The target is an archaeal citrate lyase acyl carrier protein, or possibly one domain of it: MPDEKLVKEGVAGTDKKMDLIVTIFPGKGGIEVEVEGKDVEFFGEDIKRVTAETLKEMGIENAKVKIVERSPLDFTIRARVRAAALRAMGVEE

The starting design is a 73-residue minibinder: QKRRRSYAAEVIEFLNEAADEAKEEGGGPDFFTPAEVDSIDTSKFSEKDLKLFKKAKKKYTKAYKKAMKKLKQ

Predicted starting complex, target first:
Amino acid sequence: MPDEKLVKEGVAGTDKKMDLIVTIFPGKGGIEVEVEGKDVEFFGEDIKRVTAETLKEMGIENAKVKIVERSPLDFTIRARVRAAALRAMGVEE
Amino acid sequence: QKRRRSYAAEVIEFLNEAADEAKEEGGGPDFFTPAEVDSIDTSKFSEKDLKLFKKAKKKYTKAYKKAMKKLKQ
Repeated sequence: MPDEKLVKEGVAGTDKKMDLIVTIFPGKGGIEVEVEGKDVEFFGEDIKRVTAETLKEMGIENAKVKIVERSPLDFTIRARVRAAALRAMGVEE
Repeated sequence: QKRRRSYAAEVIEFLNEAADEAKEEGGGPDFFTPAEVDSIDTSKFSEKDLKLFKKAKKKYTKAYKKAMKKLKQ
């Protein structure tokens, strides 16, 4: 698995307003993002786009991502996805 | 529409509330780092909102550092 970066489940974030909980697992066949939350009809596509962009910038090509959103700001999406990914890579606790 | 307020106003509110939470809860892995806050794009903020943002950022950074010092104890 020379190109697999994710080695475990990584979790970051909170359920507070303007935030999100991000859980990242090793995946296959690309980046799959599932988003839930009461405001998903308004924020879901932006969350999916920013999540995929952030993972791609980190060199992660395959991941399964589950997100519980509470109307997150764009910078919070990027920060939580990055933190969860680093934890999934085994680099941070 | 769900986001009736400007992005700047929401960011400023978020930082002020996050600072209060850091003071109350102490440190933890779920607080945004000063580097993450510094990465916020403020290029479209008005002069008024930029002043408020800088104040909120300073308040948060102080609270974050104090909370993380307490966590390490």

The site combines a hydrophobic patch with basic side chains. Binder Phe14, in the first helix, rests against target Met18, Leu73 and Phe75, while binder Phe32, in the following loop, covers target Phe75, Thr76, Ala79 and Arg80. Glutamates on the first helix pair with target Lys16 and Lys17. All structures and outcomes here are computed predictions, plausible but untested by experiment.

Trial 1: What does Lys2Leu + Arg3Ile do in the binder's opening loop?

Prediction: The variant ranks lower, so the start remains the running best. Lys2 originally touches target Phe42, and Arg3 touches target Phe43 and hydrogen-bonds to the Pro72 backbone. An isoleucine side chain cannot make that bond, but the variant has no reliable pose to confirm the cause.

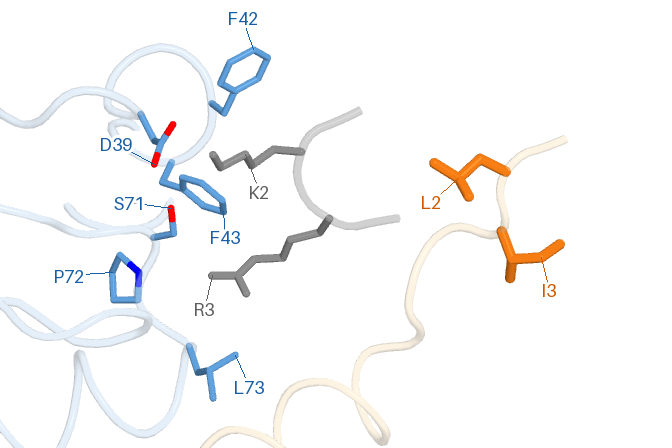
Lys2Leu + Arg3Ile laid onto the earlier pose near target Phe42, Phe43 and Pro72, with old side chains gray, new ones orange and target residues blue. Each close-up shows one of several predicted models, with close polar atoms joined by dashes; the text goes by what most predictions agree on, which may be fewer bonds.

Trial 2: How does the design respond to Phe14Gln + Phe31Asn?

Prediction: Computed binding goes up sharply, and both substitutions enter the running best. Gln14 still touches target Met18 and Phe75, and adds hydrogen bonds to Thr76 and the Met18 backbone. Loop residue 31, previously without a lasting contact, now bonds through its backbone to target Arg82. The pose shifts, bringing binder Pro29 against target Arg82, Ala83 and Glu92, while salt bridges to Lys16 and Lys17 are lost. Glutamine may satisfy polar groups that phenylalanine cannot, though neither substitution is tested alone.

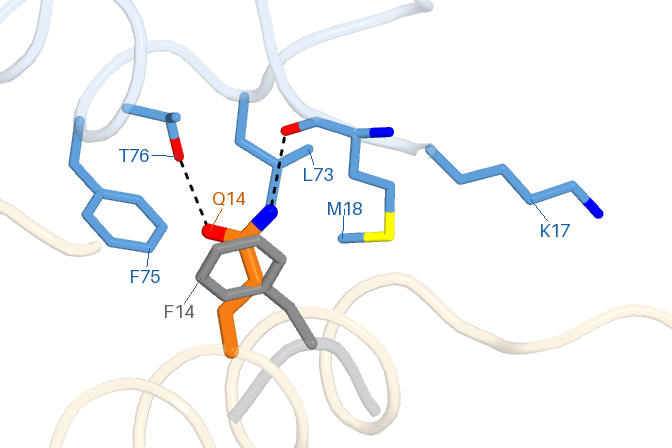
Phe14Gln with target Met18, Leu73, Phe75 and Thr76.

Trial 3: What follows from Glu10Arg + Ala18Leu in the first helix?

Prediction: This pair ranks far lower than the running best. Beforehand, Glu10 lies against target Met18 and binder Ala18 has no stable partner. The variant cannot be placed with confidence, so contacts do not explain the drop.

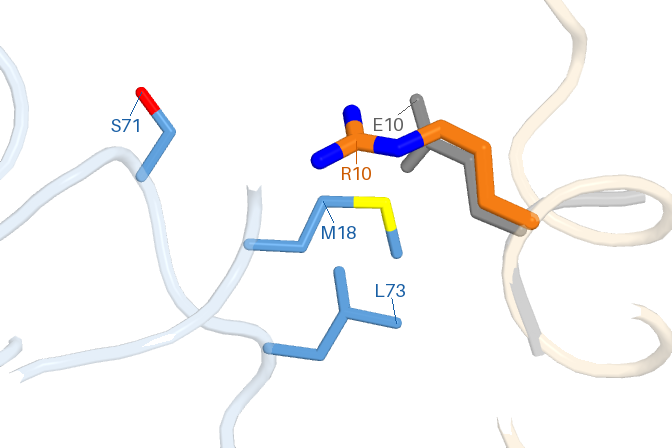
Glu10Arg laid onto the earlier pose, beside target Met18, Ser71 and Leu73.

Trial 4: Where does Val11Thr + Ser39Tyr, spanning the first and second helices, leave the design?

Prediction: It is far inferior by the score. Val11 only grazes target Leu73 and Phe75, whereas Thr11 settles against Phe75. Ser39 skims target Phe75 and Arg78, and Tyr39 skims Arg78 alone, so the large ring finds no pocket. Binder Pro29 also leaves target Ala83, but these modest changes do not clearly explain so large a loss.

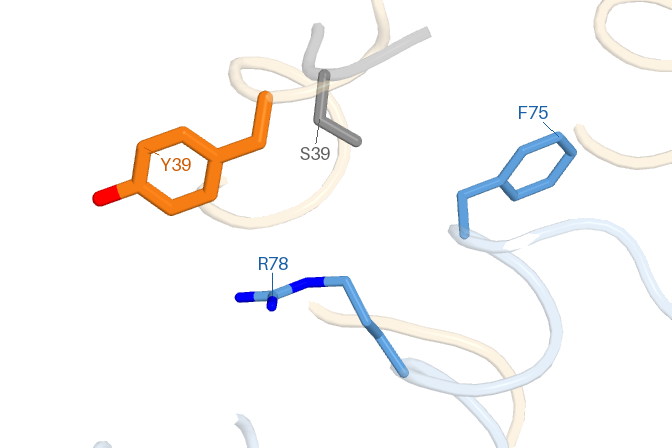
Ser39Tyr with target Phe75 and Arg78.

Trial 5: What happens with Glu10Arg + Val37Ile?

Prediction: The design ranks higher and becomes the running best. Arg10 keeps the contact with target Met18, extends to Leu73 and hydrogen-bonds to the Ser71 backbone. In the second helix, Ile37 reaches target Phe75, which the shorter valine does not steadily touch. Binder Gln14 also nestles against target Thr76. Arginine is evidently acceptable at position 10, which casts suspicion on Ala18Leu in trial 3.

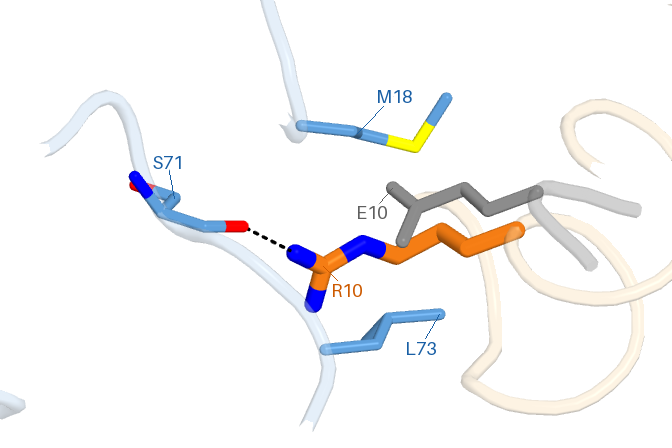
Glu10Arg with target Met18, Ser71 and Leu73.

Trial 6: How does Ala18Leu + Phe32Pro fare?

Prediction: It is predicted to destabilize the complex greatly. Leu18 gains only glancing contact with target Phe75 and Arg80. Pro32 retains the phenylalanine's contacts with target Phe75 and Ala79 but loses Thr76. The pose shifts, and despite new contacts elsewhere, binder Gln14 gives up its hydrogen bonds. Both Leu18 variants fare badly, suggesting that extra bulk there disturbs how the helix sits.

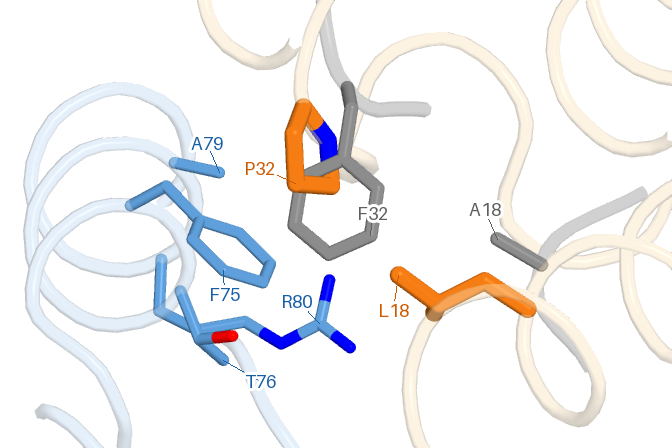
Ala18Leu + Phe32Pro with target Phe75, Thr76, Ala79 and Arg80.

Trial 7: What is the effect of Glu17Leu + Phe32Pro?

Prediction: Computed binding goes down steeply. Glu17 has no steady partner in the running best, and Leu17 merely brushes target Lys17 and Met18. Pro32 again misses target Thr76. Binder Arg10 and Gln14 pick up contacts, but Thr33 leaves target Arg82 and Glu36 leaves target Ala79, perhaps because proline reshapes the loop.

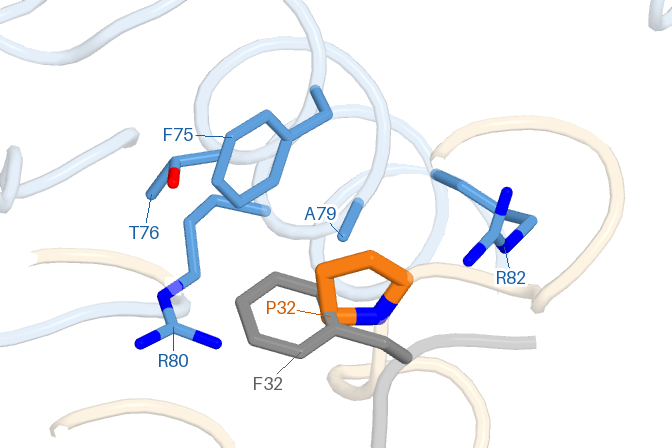
Phe32Pro with target Phe75, Thr76, Ala79 and Arg82.

Trial 8: What does Glu36Asp + Ser39Thr do in the second helix?

Prediction: The result ranks far lower. Glu36 lies along target Arg78 and Ala79 and forms a salt bridge with Arg82; the shorter Asp36 keeps only the bridge. Ser39 hydrogen-bonds to target Arg78 in the running best, and Thr39 does not. Binder Pro29 and Thr33 also lose hold of Arg82. Reach and shape seem to matter even when charge is preserved.

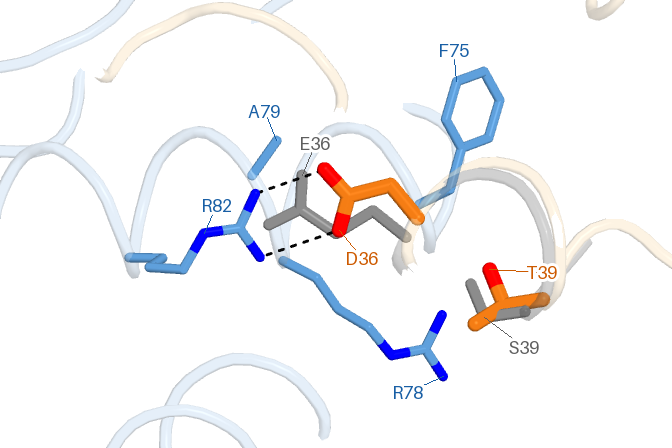
Glu36Asp + Ser39Thr with target Arg78, Ala79 and Arg82.

Trial 9: How does Gly28Pro + Ala35Glu compare with the running best?

Prediction: By the score, it is much inferior. Neither original residue steadily touches the target. Pro28 grazes target Arg82, Glu35 stays unengaged in the second helix, and binder Glu13 gains a salt bridge to target Lys17. These contacts leave the loss unexplained, although the loop may need glycine's backbone freedom.

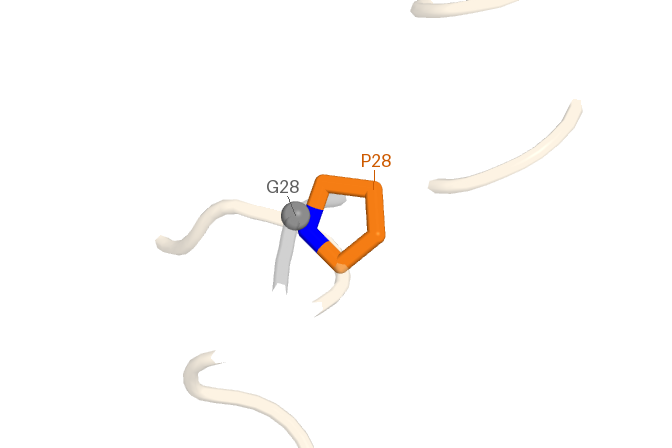
Gly28Pro, with no target residue near enough to draw.

Trial 10: What comes of Glu17Leu + Pro29Arg?

Prediction: A large fall in computed binding follows. Pro29 fits against target Ala83 and Glu92, with its backbone bonded to Arg82. Arg29 instead bonds to target Arg87 and Glu93, placing its positive charge near that of Arg87. Binder Asn31 and Thr33 lose Arg82, and Leu17 scarcely reaches target Lys17. Repulsion and weaker loop anchoring are plausible causes, but Glu17Leu may contribute.

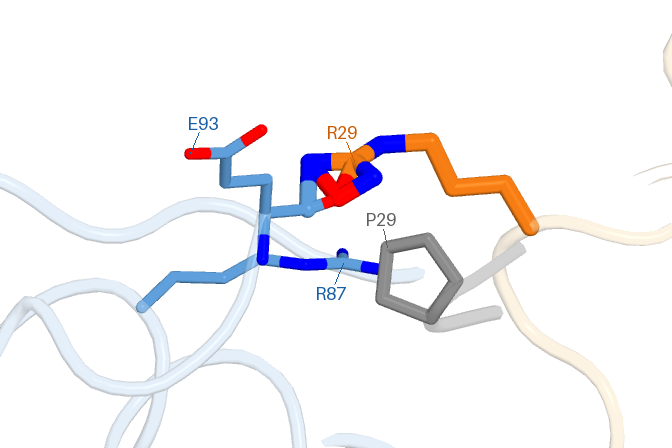
Pro29Arg near target Arg87 and Glu93, with the old binder laid onto the new pose.

Trial 11: What changes with Glu25His + Phe32Pro?

Prediction: The variant ranks lower. Position 25, in the first helix, has no lasting contact before or after. Pro32 loses target Thr76, and binder Gln14 trades its hydrogen bonds to target Met18 and Thr76 for contact with Leu73.

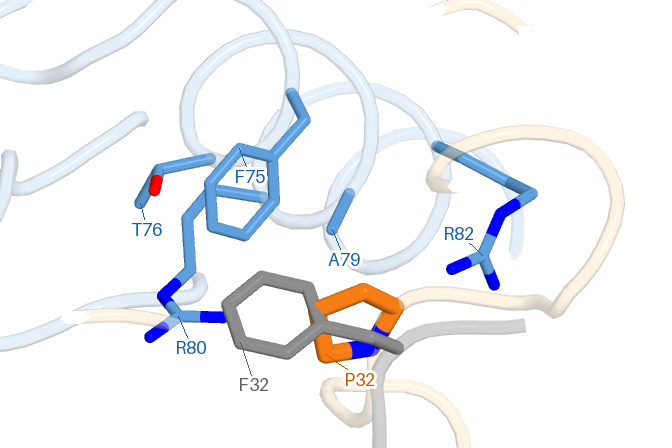
Phe32Pro beside target Phe75, Thr76 and Ala79.

Trial 12: Where does Phe32Pro + Leu71Ala rank?

Prediction: It ranks about level with the running best, which is kept. Binder position 71, in the third helix, makes no steady contact in either form. Pro32 again loses target Thr76, and binder Gln14 and Arg10 lose their hydrogen bonds. Proline at 32 therefore does not always bring a net cost, and the contacts do not reveal why this pairing is tolerated.

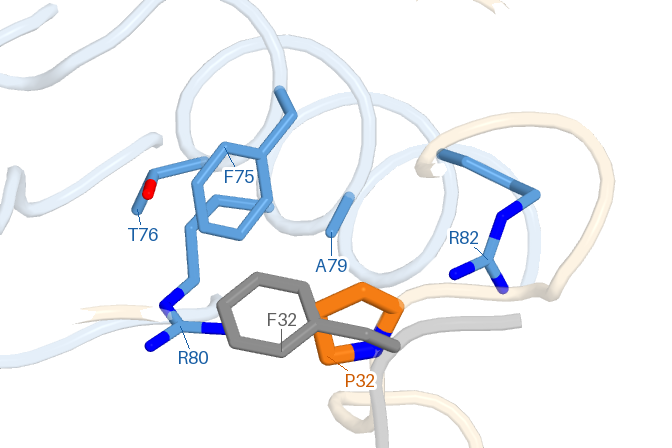
Phe32Pro among target Phe75, Thr76, Ala79, Arg80 and Arg82.

Trial 13: How does the complex respond to Tyr7Glu + Thr33Asn?

Prediction: Strong destabilization is predicted. In the running best, Tyr7 leans on target Leu73 from the first helix, and Thr33 meets target Arg82 from the loop. A carboxylate would suit leucine less well than an aromatic ring does, but with no trustworthy pose for the variant, this remains an inference.

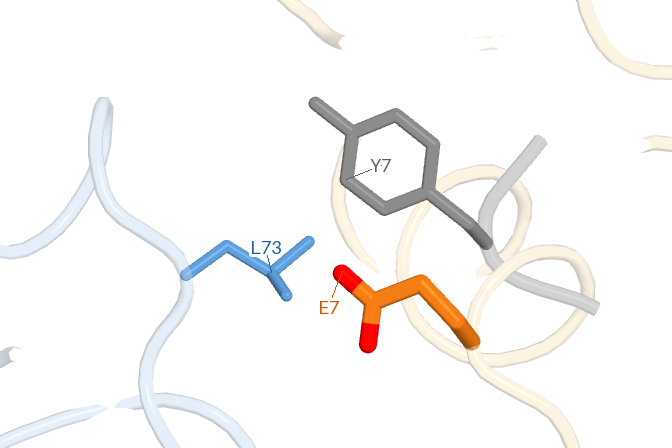
Tyr7Glu with target Leu73.

Trial 14: What does Asp30Tyr + Asn31Tyr do in the loop?

Prediction: It ranks far lower. Asp30 forms a salt bridge with target Arg87, and the backbones of Asp30 and Asn31 bond to target Arg80 and Arg82, respectively. The variant's placement is uncertain. Tyrosines remove the negative charge and may be too bulky for this close approach.

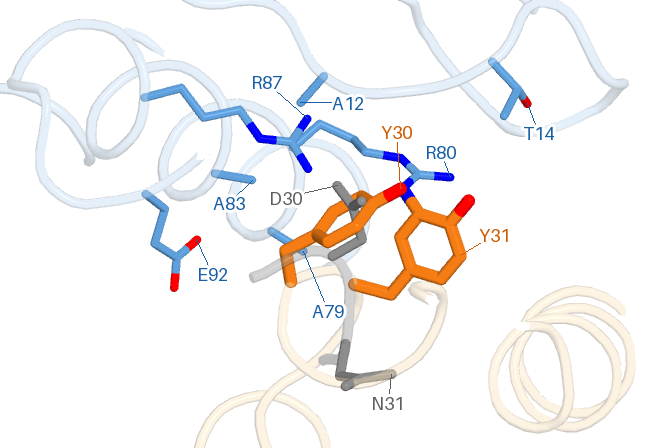
Asp30Tyr + Asn31Tyr with target Arg80, Ala83, Arg87 and Glu92.

Trial 15: What results from Arg10His + Glu36Leu?

Prediction: Computed binding goes far down, and the binder adopts a different pose. His10 touches target Phe43 and Ser71, without arginine's hydrogen bond or its contacts with Met18 and Leu73. Leu36 meets target Phe75 in place of Arg78, Ala79 and Arg82. Losing the glutamate's salt bridge may help displace the binder, though the substitutions cannot be separated.

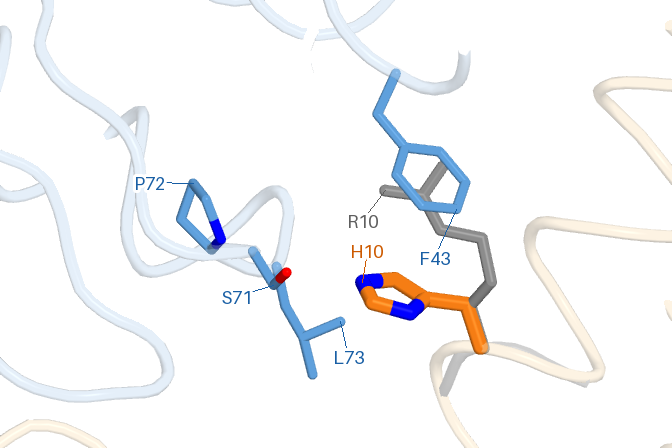
Arg10His near target Phe43, Ser71 and Leu73, with the old binder laid onto the new pose.

Trial 16: How does Ile37Leu + Lys65Asn turn out?

Prediction: It is inferior by the score. Ile37 sits against target Phe75, whereas Leu37 hardly reaches it, although binder Val11 gains contact with that ring. Position 65, in the third helix, engages the target in neither form. Isoleucine's branching probably fits this spot better.

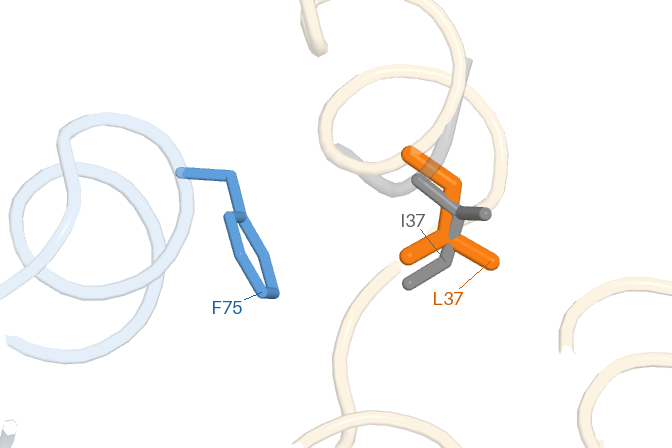
Ile37Leu with target Phe75.

Trial 17: What is the effect of Arg5Met + Arg10Gln?

Prediction: Computed binding is essentially unchanged, and the running best stays. In the opening loop, Met5 loses only a faint contact with target Met18. Gln10 still lies against target Met18 and Leu73 but lacks the bond to Ser71, and binder Gln14 sits less closely against target Thr76. This suggests that packing at position 10 matters more than positive charge or that hydrogen bond.

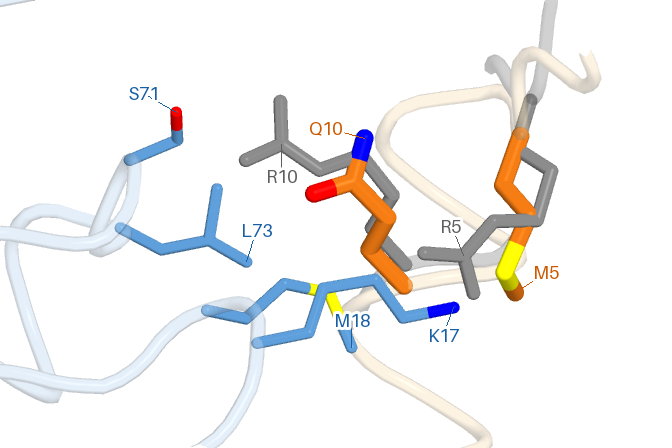
Arg5Met + Arg10Gln with target Lys17, Met18, Ser71 and Leu73.

The overall best comes from trial 5, carries Glu10Arg + Phe14Gln + Phe31Asn + Val37Ile, and ranks far higher than the start, with a confidently predicted interface: QKRRRSYAARVIEQLNEAADEAKEEGGGPDNFTPAEIDSIDTSKFSEKDLKLFKKAKKKYTKAYKKAMKKLKQ

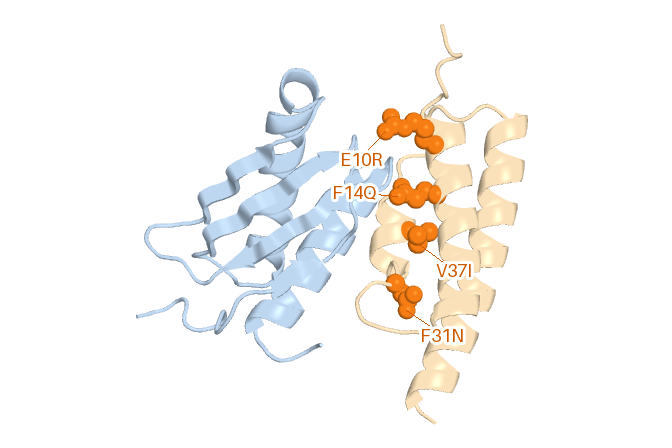
The whole final complex, with the target pale blue, the binder pale orange and side chains that differ from the start as orange spheres.

The predictions favor a binder that covers target Met18, Leu73 and Phe75 while satisfying the polar groups beside them. On the binder's first helix, that means an aromatic Tyr7, a long arginine or glutamine at 10, and Gln14 for hydrogen bonding. Binder Phe32, Ile37 and Ile40 complete the hydrophobic cover of Phe75.

For the target's arginines, the predictions favor a Pro29, Asp30, Asn31 loop whose backbone bonds to Arg80 and Arg82. They also favor acidic side chains at binder positions 30 and 36, pairing with target Arg87 and Arg82, with glutamate's full reach at 36 and a small Ser39 beside target Arg78. Salt bridges to the target's Lys16 and Lys17 appear dispensable.

Because substitutions come in pairs, the warnings are tentative. The predictions argue against leucine at binder positions 17, 18, 36 or 37, tyrosine at 30, 31 or 39, proline at 28, negative charge at 7 and positive charge at 29. Proline at 32 at best breaks even.